# Designing a minibinder against a viral dUTP diphosphatase

The surface this binder covers is a patch of strands and loops, where hydrophobic side chains and exposed backbone lie among acidic residues. It belongs to a viral dUTP diphosphatase, an enzyme that hydrolyzes dUTP.

Target sequence: MSQFETVKFKKLHDDAIIPARATEQSAGYDLYALQDTVVTGGEGSVIVPTGIAVQLLKGTYGRIAMRSGLSVKEHLAVSAGVIDLDYENKPLGVVTFCTKNGHSYLIKKGEKFAQLVPERVCYAKAEEVTEMIPRYGEHAGYGSTGKA

The starting design is a 66-residue helical minibinder: GRRKLTPEEVQAAYDKYIKQKLASHGSPARARRRFNLIVDALLRAGVIVEEDVESLREIMEADIAQ

In silico complex, binder last:
């Protein structure tokens, strides 16, 4: 019961800080940097380690997003950032880049720099088909109403 | 203010934040540009003070000359 109702976080490193929501209504759990990491515009992405693992609820995945202040003031962004439900007991890393050439920022150890947002997702299996059968058959509804 | 780093601390800061960012690529001009950007970030973060910049630059120039 409780394991299906809570998102679980595990420290993988003594210096890691467990993610938390700033308020009960915050969409994301704050992610903290495990170590100092410099992010420089025009230099591609770097991975900022968090030192934590997550267990998400069934029917969800985790989306990593940058904090708005760092996006606006320091031009930081997240690439990738899809945390699959079955990504278990493995460290979360945040693929981070700076969009502004000629700018660099030091994310300090212990700094809140990103957030993890659990989101509902459909886990339907994929099926290849050769024909698509319309469901909202406007043509079948309209075009087939010929008068007798 | 913040105090100037010792020579050992300057070398440690170079090794930690700068050396690997310069080692993998390019011309001396590109290396110097990257150096300046990183040093600016370190200054804003309070990791170094302005008085440390020349010492770091001397290490960088010696490093990229090899």
């Amino acid at each position: 019961m409780s394991q299906f109702e809570t998102v679980k976080f595990k420290k993988l490193h003594d210096d890691a800080i467990i993610p938390a929501r700033a308020t009960e209504q915050s969409a994301g759990y704050d992610l903290y940097a495990l170590q100092d990491t410099v992010v420089t515009g025009g230099e591609g992405s770097v991975i900022v380690p968090t030192g934590i693992a997550v267990q998400l609820l069934k029917g969800t995945y985790g989306r990593i997003a940058m904090r708005s202040g760092l996006s606006v003031k320091e031009h930081l962004a997240v690439s990738a950032g899809v945390i699959d439900l079955d990504y278990e007991n493995k460290p979360l890393g945040v693929v981070t880049f700076c969009t502004k050439n000629g700018h660099s920022y030091l994310i300090k150890k212990g700094e809140k720099f990103a957030q993890l947002v659990p989101e509902r997702v459909c886990y339907a299996k994929a099926e290849e088909v050769t024909e698509m059968i319309p469901r909202y058959g406007e043509h079948a509804g309209y075009g087939s109403t010929g008068k007798a | 203010g913040r105090r100037k780093l010792t020579p050992e601390e300057v070398q440690a800061a170079y090794d930690k934040y700068i050396k690997q960012k310069l080692a993998s690529h390019g011309s001396p001009a590109r290396a110097r540009r990257r150096f300046n950007l990183i040093v600016d970030a370190l200054l804003r973060a309070g990791v170094i003070v302005e008085e440390d910049v020349e010492s770091l630059r001397e290490i960088m120039e010696a490093d990229i000359a090899q």

All structures and binding effects described here come from computational prediction, with no laboratory measurement behind them. Each trial makes one mutation in the binder and compares the result with the parent sequence, meaning the best design so far.

Trial 1. Q: Ile38, in the binder's second helix, rests against the target's Val38. What does Ile38→Leu do?
A: Predicted affinity falls, and Ile38 stays. The variant has no reliable bound pose. Since leucine is just as large and similarly hydrophobic, the position of the branch probably matters.

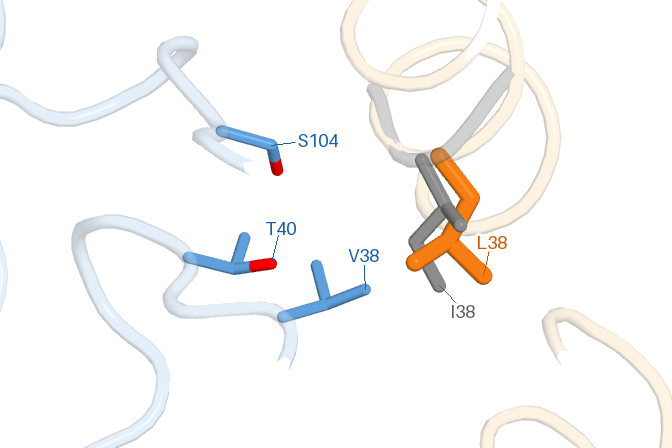
Ile38→Leu, with the old side chain in gray, the new one in orange, and target Val38, Thr40 and Ser104 in blue. Here and below, any dashes link polar atoms that lie close in one sampled model; the discussion ignores those that don't recur across predictions.

Trial 2. Q: Ser55, in the third helix, makes no lasting contact with the target. Does Ser55→Gln matter?
A: The variant scores about level with the parent sequence and is not kept. Glutamine also stays clear of the target, which likely explains the tie.

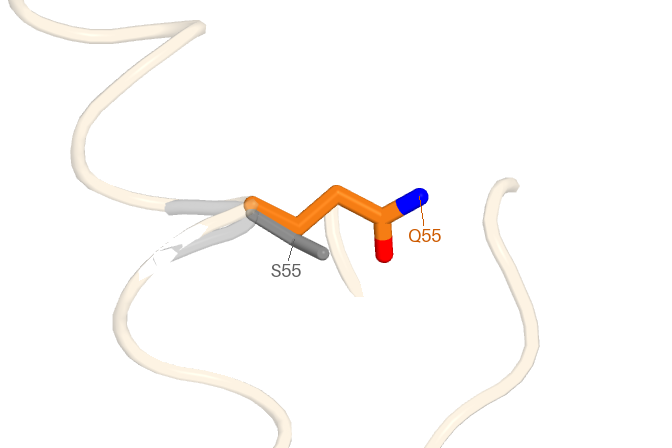
Ser55→Gln, with no target residue close enough to show.

Trial 3. Q: Ala41, in the second helix, sits against target Ser104 and Tyr105. How does Ala41→Asn fare?
A: It scores far below the parent sequence, which stands. No convincing complex emerges, perhaps because a larger, polar side chain cannot fit where the helix meets the target strand.

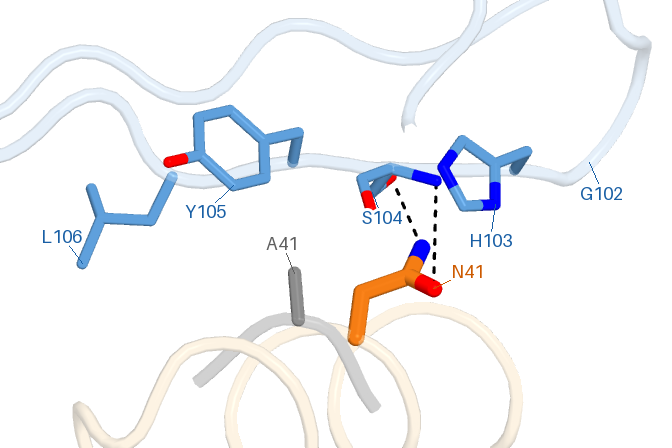
Ala41→Asn beside target Ser104, Tyr105 and Leu106.

Trial 4. Q: One turn along, Ala45 touches target Leu106 and hydrogen-bonds through its backbone to target Lys108. What follows from Ala45→Ile?
A: Predicted affinity falls sharply, so alanine remains. The binder's placement becomes uncertain. A bulky, branched side chain may push the helix too far out to keep that hydrogen bond.

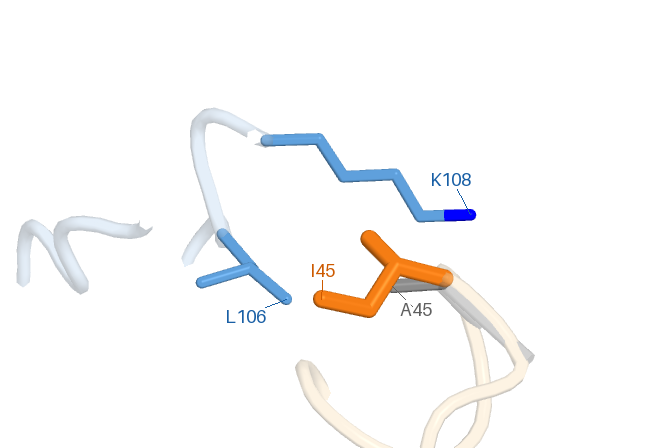
Ala45→Ile laid onto the earlier design's pose, with target Leu106 and Lys108.

Trial 5. Q: Back at Ala41, next to target Ser104 and Tyr105, what about Ala41→Gln?
A: The mutation is computed to be highly unfavorable and is dropped. Again there is no trustworthy pose. Two amides of different lengths fare alike, suggesting little room for bulk or polarity here.

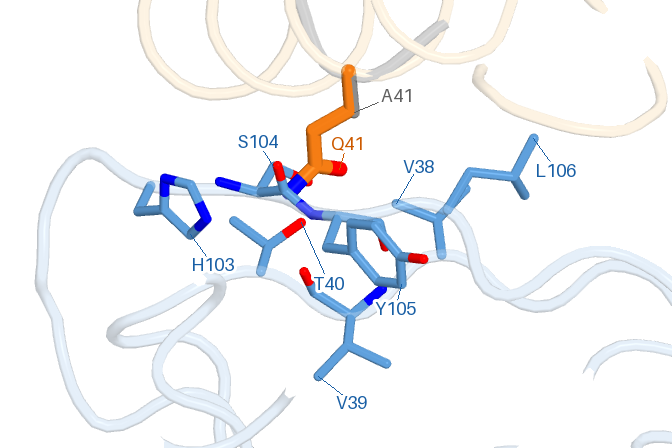
Ala41→Gln laid onto the earlier design's pose, near target Val38, Thr40, Ser104 and Tyr105.

Trial 6. Q: Tyr17, in the first helix, hydrogen-bonds to target Asp36 and lies against target Asp36, Val38 and Leu106. What happens with Tyr17→Gly?
A: The variant scores far below the parent sequence, and tyrosine stays. The binder cannot be placed with confidence. Glycine removes both ring and hydroxyl and may also loosen the helix, any of which could contribute.

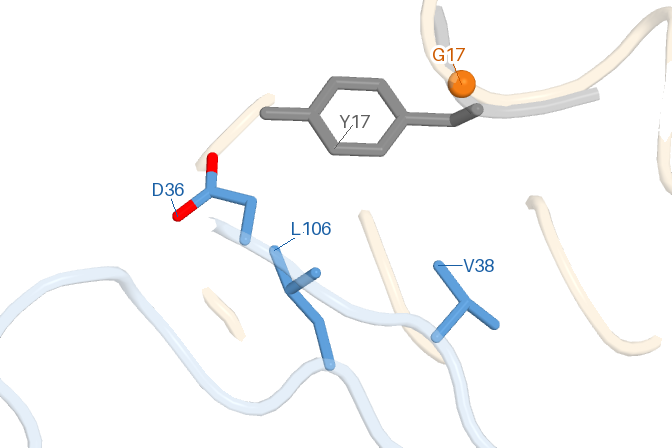
Tyr17→Gly laid onto the earlier design's pose, with target Asp36, Val38 and Leu106.

Trial 7. Q: Its neighbor Lys16 leans on target Asp36 and forms a salt bridge with it. How does Lys16→Tyr compare?
A: Predicted affinity rises, and Tyr16 joins the parent sequence. Tyrosine still touches Asp36 and now hydrogen-bonds to its backbone. Elsewhere, binder Arg44 gains a salt bridge to target Glu74, while binder Ala45 and Val47 meet target Lys108 and Leu106, respectively. The rigid ring may seat the binder better than flexible lysine does.

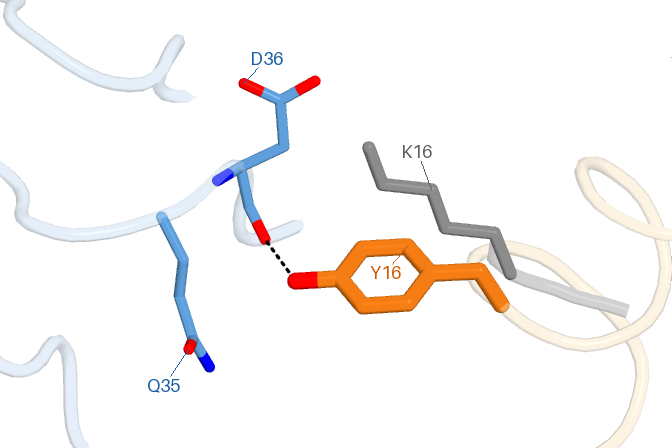
Lys16→Tyr beside target Gln35 and Asp36.

Trial 8. Q: Arg34, in the second helix, lies against target Glu43 and pairs with its charge. What is the effect of Arg34→Pro?
A: Predicted affinity holds about steady, and the parent sequence keeps arginine. Proline only grazes Glu43. Binder His25 gains a hydrogen bond to that glutamate and binder Leu37 reaches target Thr40, while the recent contacts of binder Ala45 and Val47 disappear. These gains and losses may cancel.

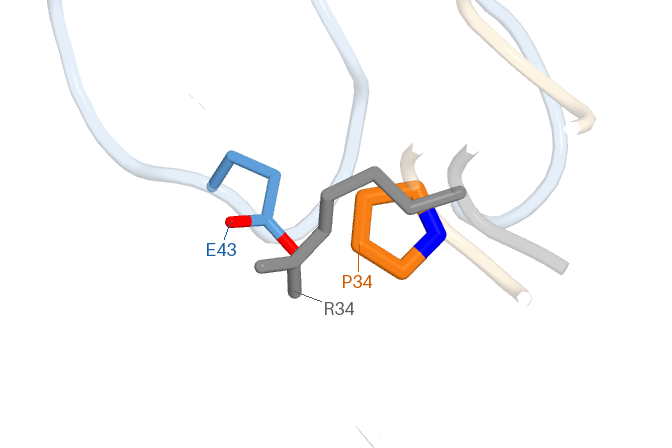
Arg34→Pro near target Glu43.

Trial 9. Q: Gly26 occupies the loop between the first two helices, without a consistent target contact. What does Gly26→Leu bring?
A: It scores above the parent sequence and is carried forward. Leucine makes no stable contact either, but binder Lys21 now presses against target Val38 and Glu43 and forms a salt bridge with the latter. Binder Arg34 loses its own bridge to Glu43, and binder Ala45 its packing against target Lys108. The benefit seems indirect, perhaps from a less flexible loop positioning Lys21.

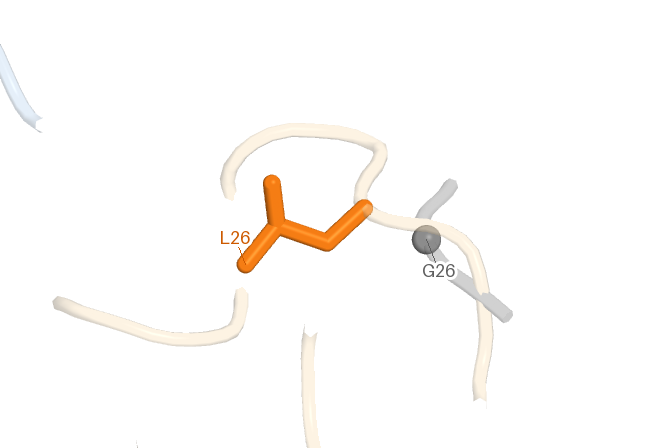
Gly26→Leu, with no target residue near enough to draw.

Trial 10. Q: Besides those contacts with target Val38 and Glu43, Lys21 in the first helix hydrogen-bonds to the Val38 backbone. How does Lys21→Arg do?
A: Predicted affinity falls steeply, so lysine stays. Arginine keeps the hydrogen bond and salt bridge but no longer nestles against Glu43. Binder Arg34 trades a hydrogen bond to the backbone of target Gly42 for a bridge to Glu43. These modest shifts do not readily explain so large a loss.

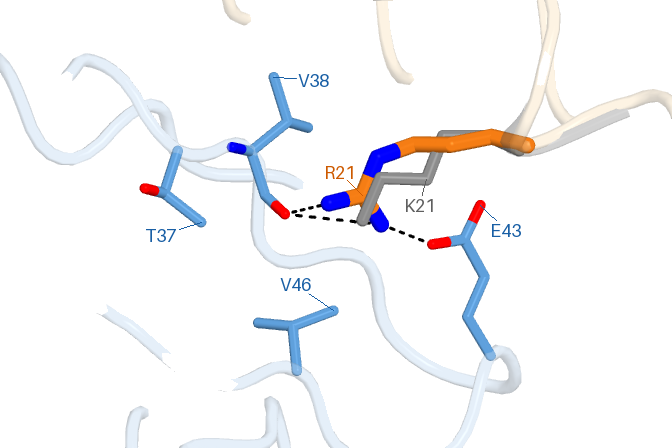
Lys21→Arg among target Thr37, Val38, Glu43 and Val46.

Trial 11. Q: What if the same lysine, which links target Val38 and Glu43, is shortened by Lys21→Ala?
A: This is computed to be strongly unfavorable and is set aside. Alanine has no sustained contact with the target, and binder Arg34 makes the same trade as before. Together with the arginine result, this suggests that the site needs lysine's shape as well as its charge.

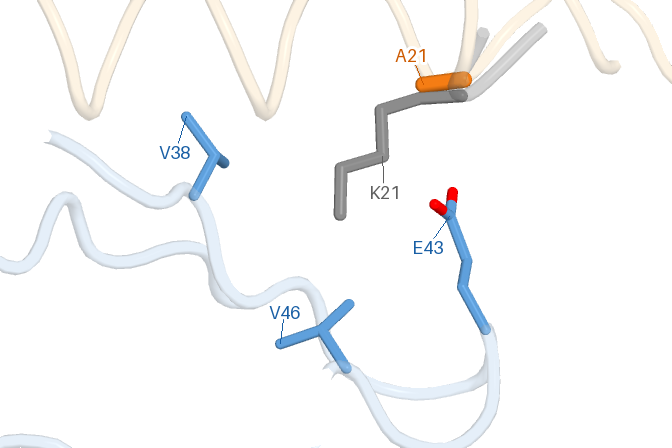
Lys21→Ala with target Val38, Glu43 and Val46.

Trial 12. Q: Binder Ile38 still rests on target Val38. Where does Ile38→His lead?
A: The variant scores far below the parent sequence and is discarded. Histidine touches target Val38 and Glu43, but binder Tyr17 and Lys21 lose their hold on Val38, including the lysine's hydrogen bond. As with leucine, a different shape seems to disturb a closely fitted cluster.

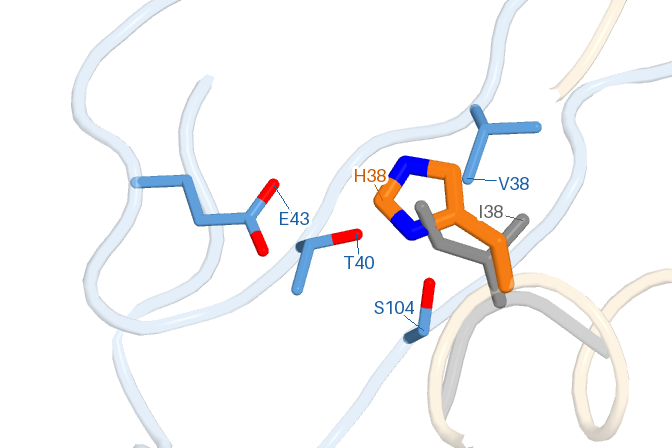
Ile38→His near target Val38, Thr40, Glu43 and Ser104.

Trial 13. Q: Arg44, in the second helix, forms a salt bridge with target Glu74 and a hydrogen bond to the backbone of target Ser104. What comes of Arg44→Trp?
A: Predicted affinity falls a long way, and arginine is retained. No dependable pose is found. The lost polar contacts, the bulky ring or both could be responsible.

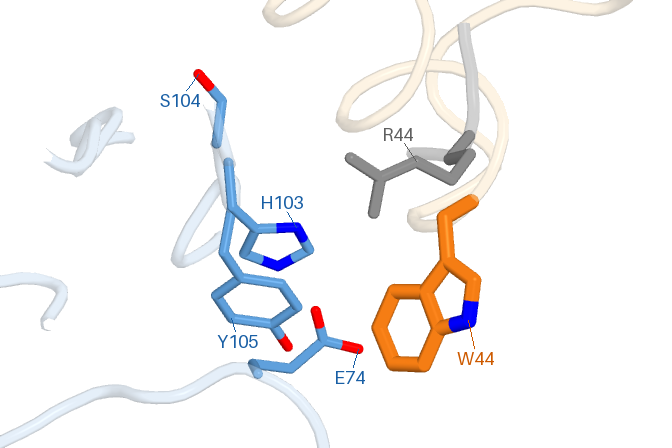
Arg44→Trp with target Glu74, His103, Ser104 and Tyr105.

Trial 14. Q: Ala62, in the third helix, has no regular partner on the target. Does Ala62→Lys change anything?
A: The mutation is computed to be roughly neutral and is not adopted. Lysine finds no partner either, consistent with this helix lying outside the interface.

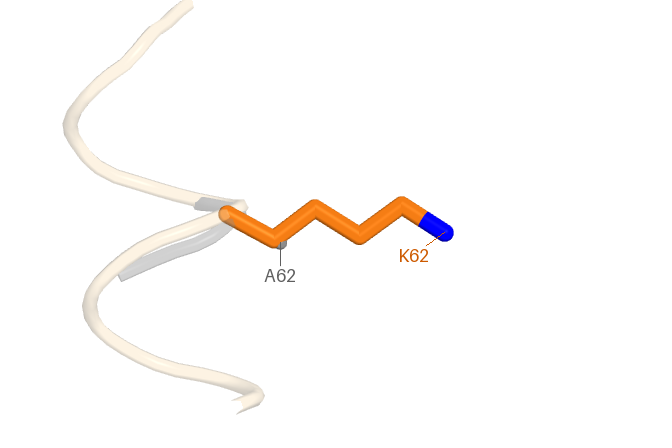
Ala62→Lys, with no target residue within drawing range.

Trial 15. Q: Returning to Lys21 and its contacts with target Val38 and Glu43, what does Lys21→Glu do?
A: It scores far below the parent sequence, so lysine again remains. The binder has no well-defined position. Glutamate probably repels Glu43, and its charged side chain cannot donate a hydrogen bond to the target backbone.

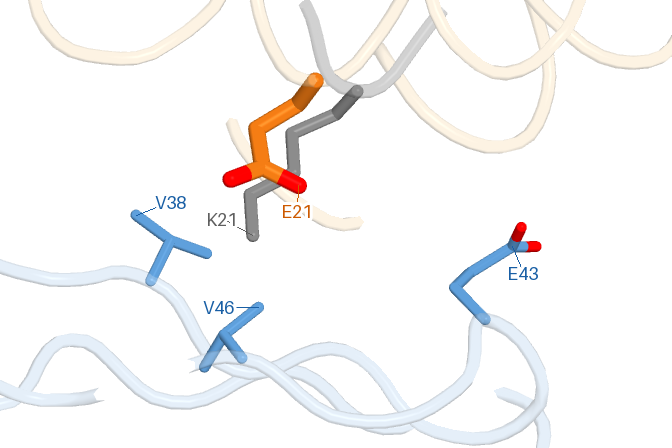
Lys21→Glu beside target Val38, Glu43 and Val46.

Trial 16. Q: Leu37, in the second helix, touches target Thr40 and Gly102. How does Leu37→Ser turn out?
A: The mutation is computed to be favorable and enters the parent sequence. Serine meets target His103 and hydrogen-bonds to target Ser104. Binder Arg34 now settles against target Thr40, and binder Ala45 against target Lys108. A small hydroxyl-bearing side chain likely suits this polar edge better than leucine.

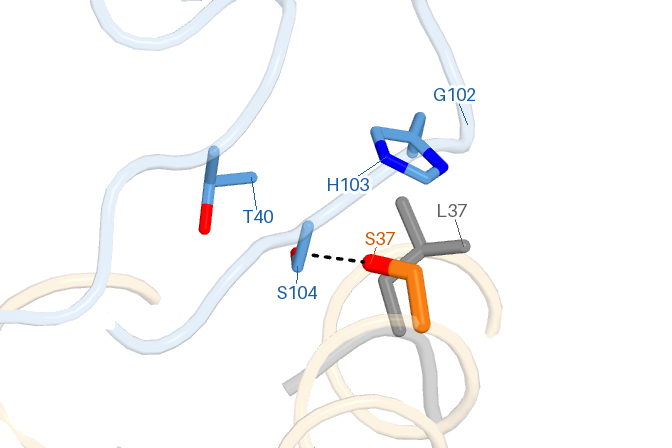
Leu37→Ser with target Thr40, Gly102, His103 and Ser104.

Trial 17. Q: Binder Arg44 now makes only its salt bridge to target Glu74. What happens with Arg44→Asn?
A: Predicted affinity is essentially unchanged, and the parent sequence stands. Asparagine makes no persistent target contact, so the bridge appears dispensable here. That points toward bulk as tryptophan's problem, although the parent sequence differs between the two trials.

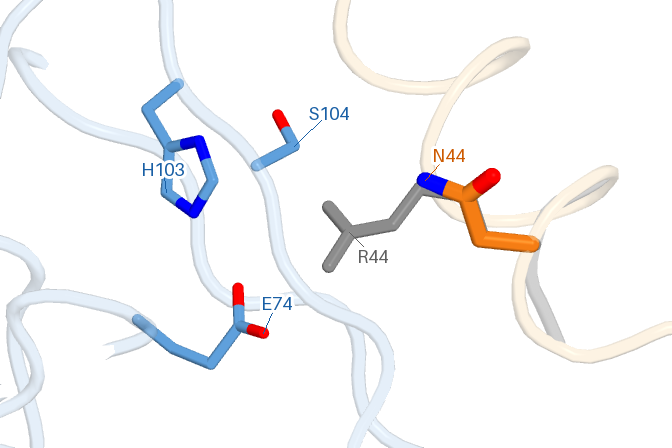
Arg44→Asn near target Glu74, His103 and Ser104.

The best design combines Lys16→Tyr, Gly26→Leu and Leu37→Ser. It scores far above the starting design, and its interface is predicted with confidence.

Final sequence: GRRKLTPEEVQAAYDYYIKQKLASHLSPARARRRFNSIVDALLRAGVIVEEDVESLREIMEADIAQ

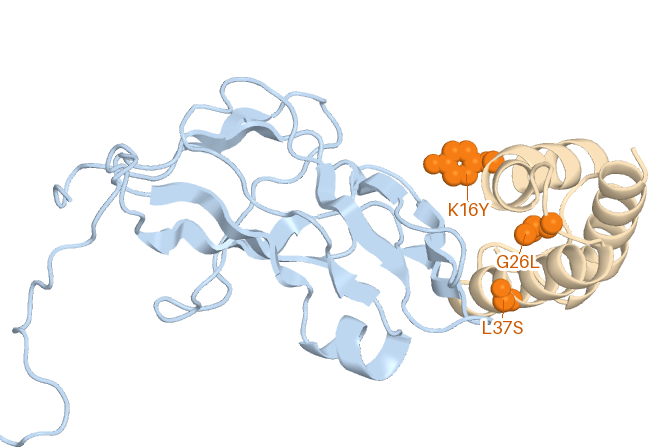
The final complex, with the target in pale blue, the binder in pale orange, and side chains that differ from the start as orange spheres.

The predictions favor a binder that fits closely around target Val38 and Leu106 and hydrogen-bonds to the nearby backbone. On the binder's first helix, that means tyrosines at 16 and 17 to engage target Asp36, and lysine at 21 to join the target's Val38 backbone and Glu43. On the second helix, they favor isoleucine at 38, small polar serine at 37, and alanines at 41 and 45. Leucine at loop position 26 appears to help indirectly.

The modelled interface tolerates the mutations tried at binder positions 34, 55 and 62, as well as asparagine at 44. The predictions argue against enlarging the two interface alanines, stripping away the Tyr17 side chain, or placing a bulky ring at 44. At binder Lys21 and Ile38, even close chemical relatives lower predicted affinity.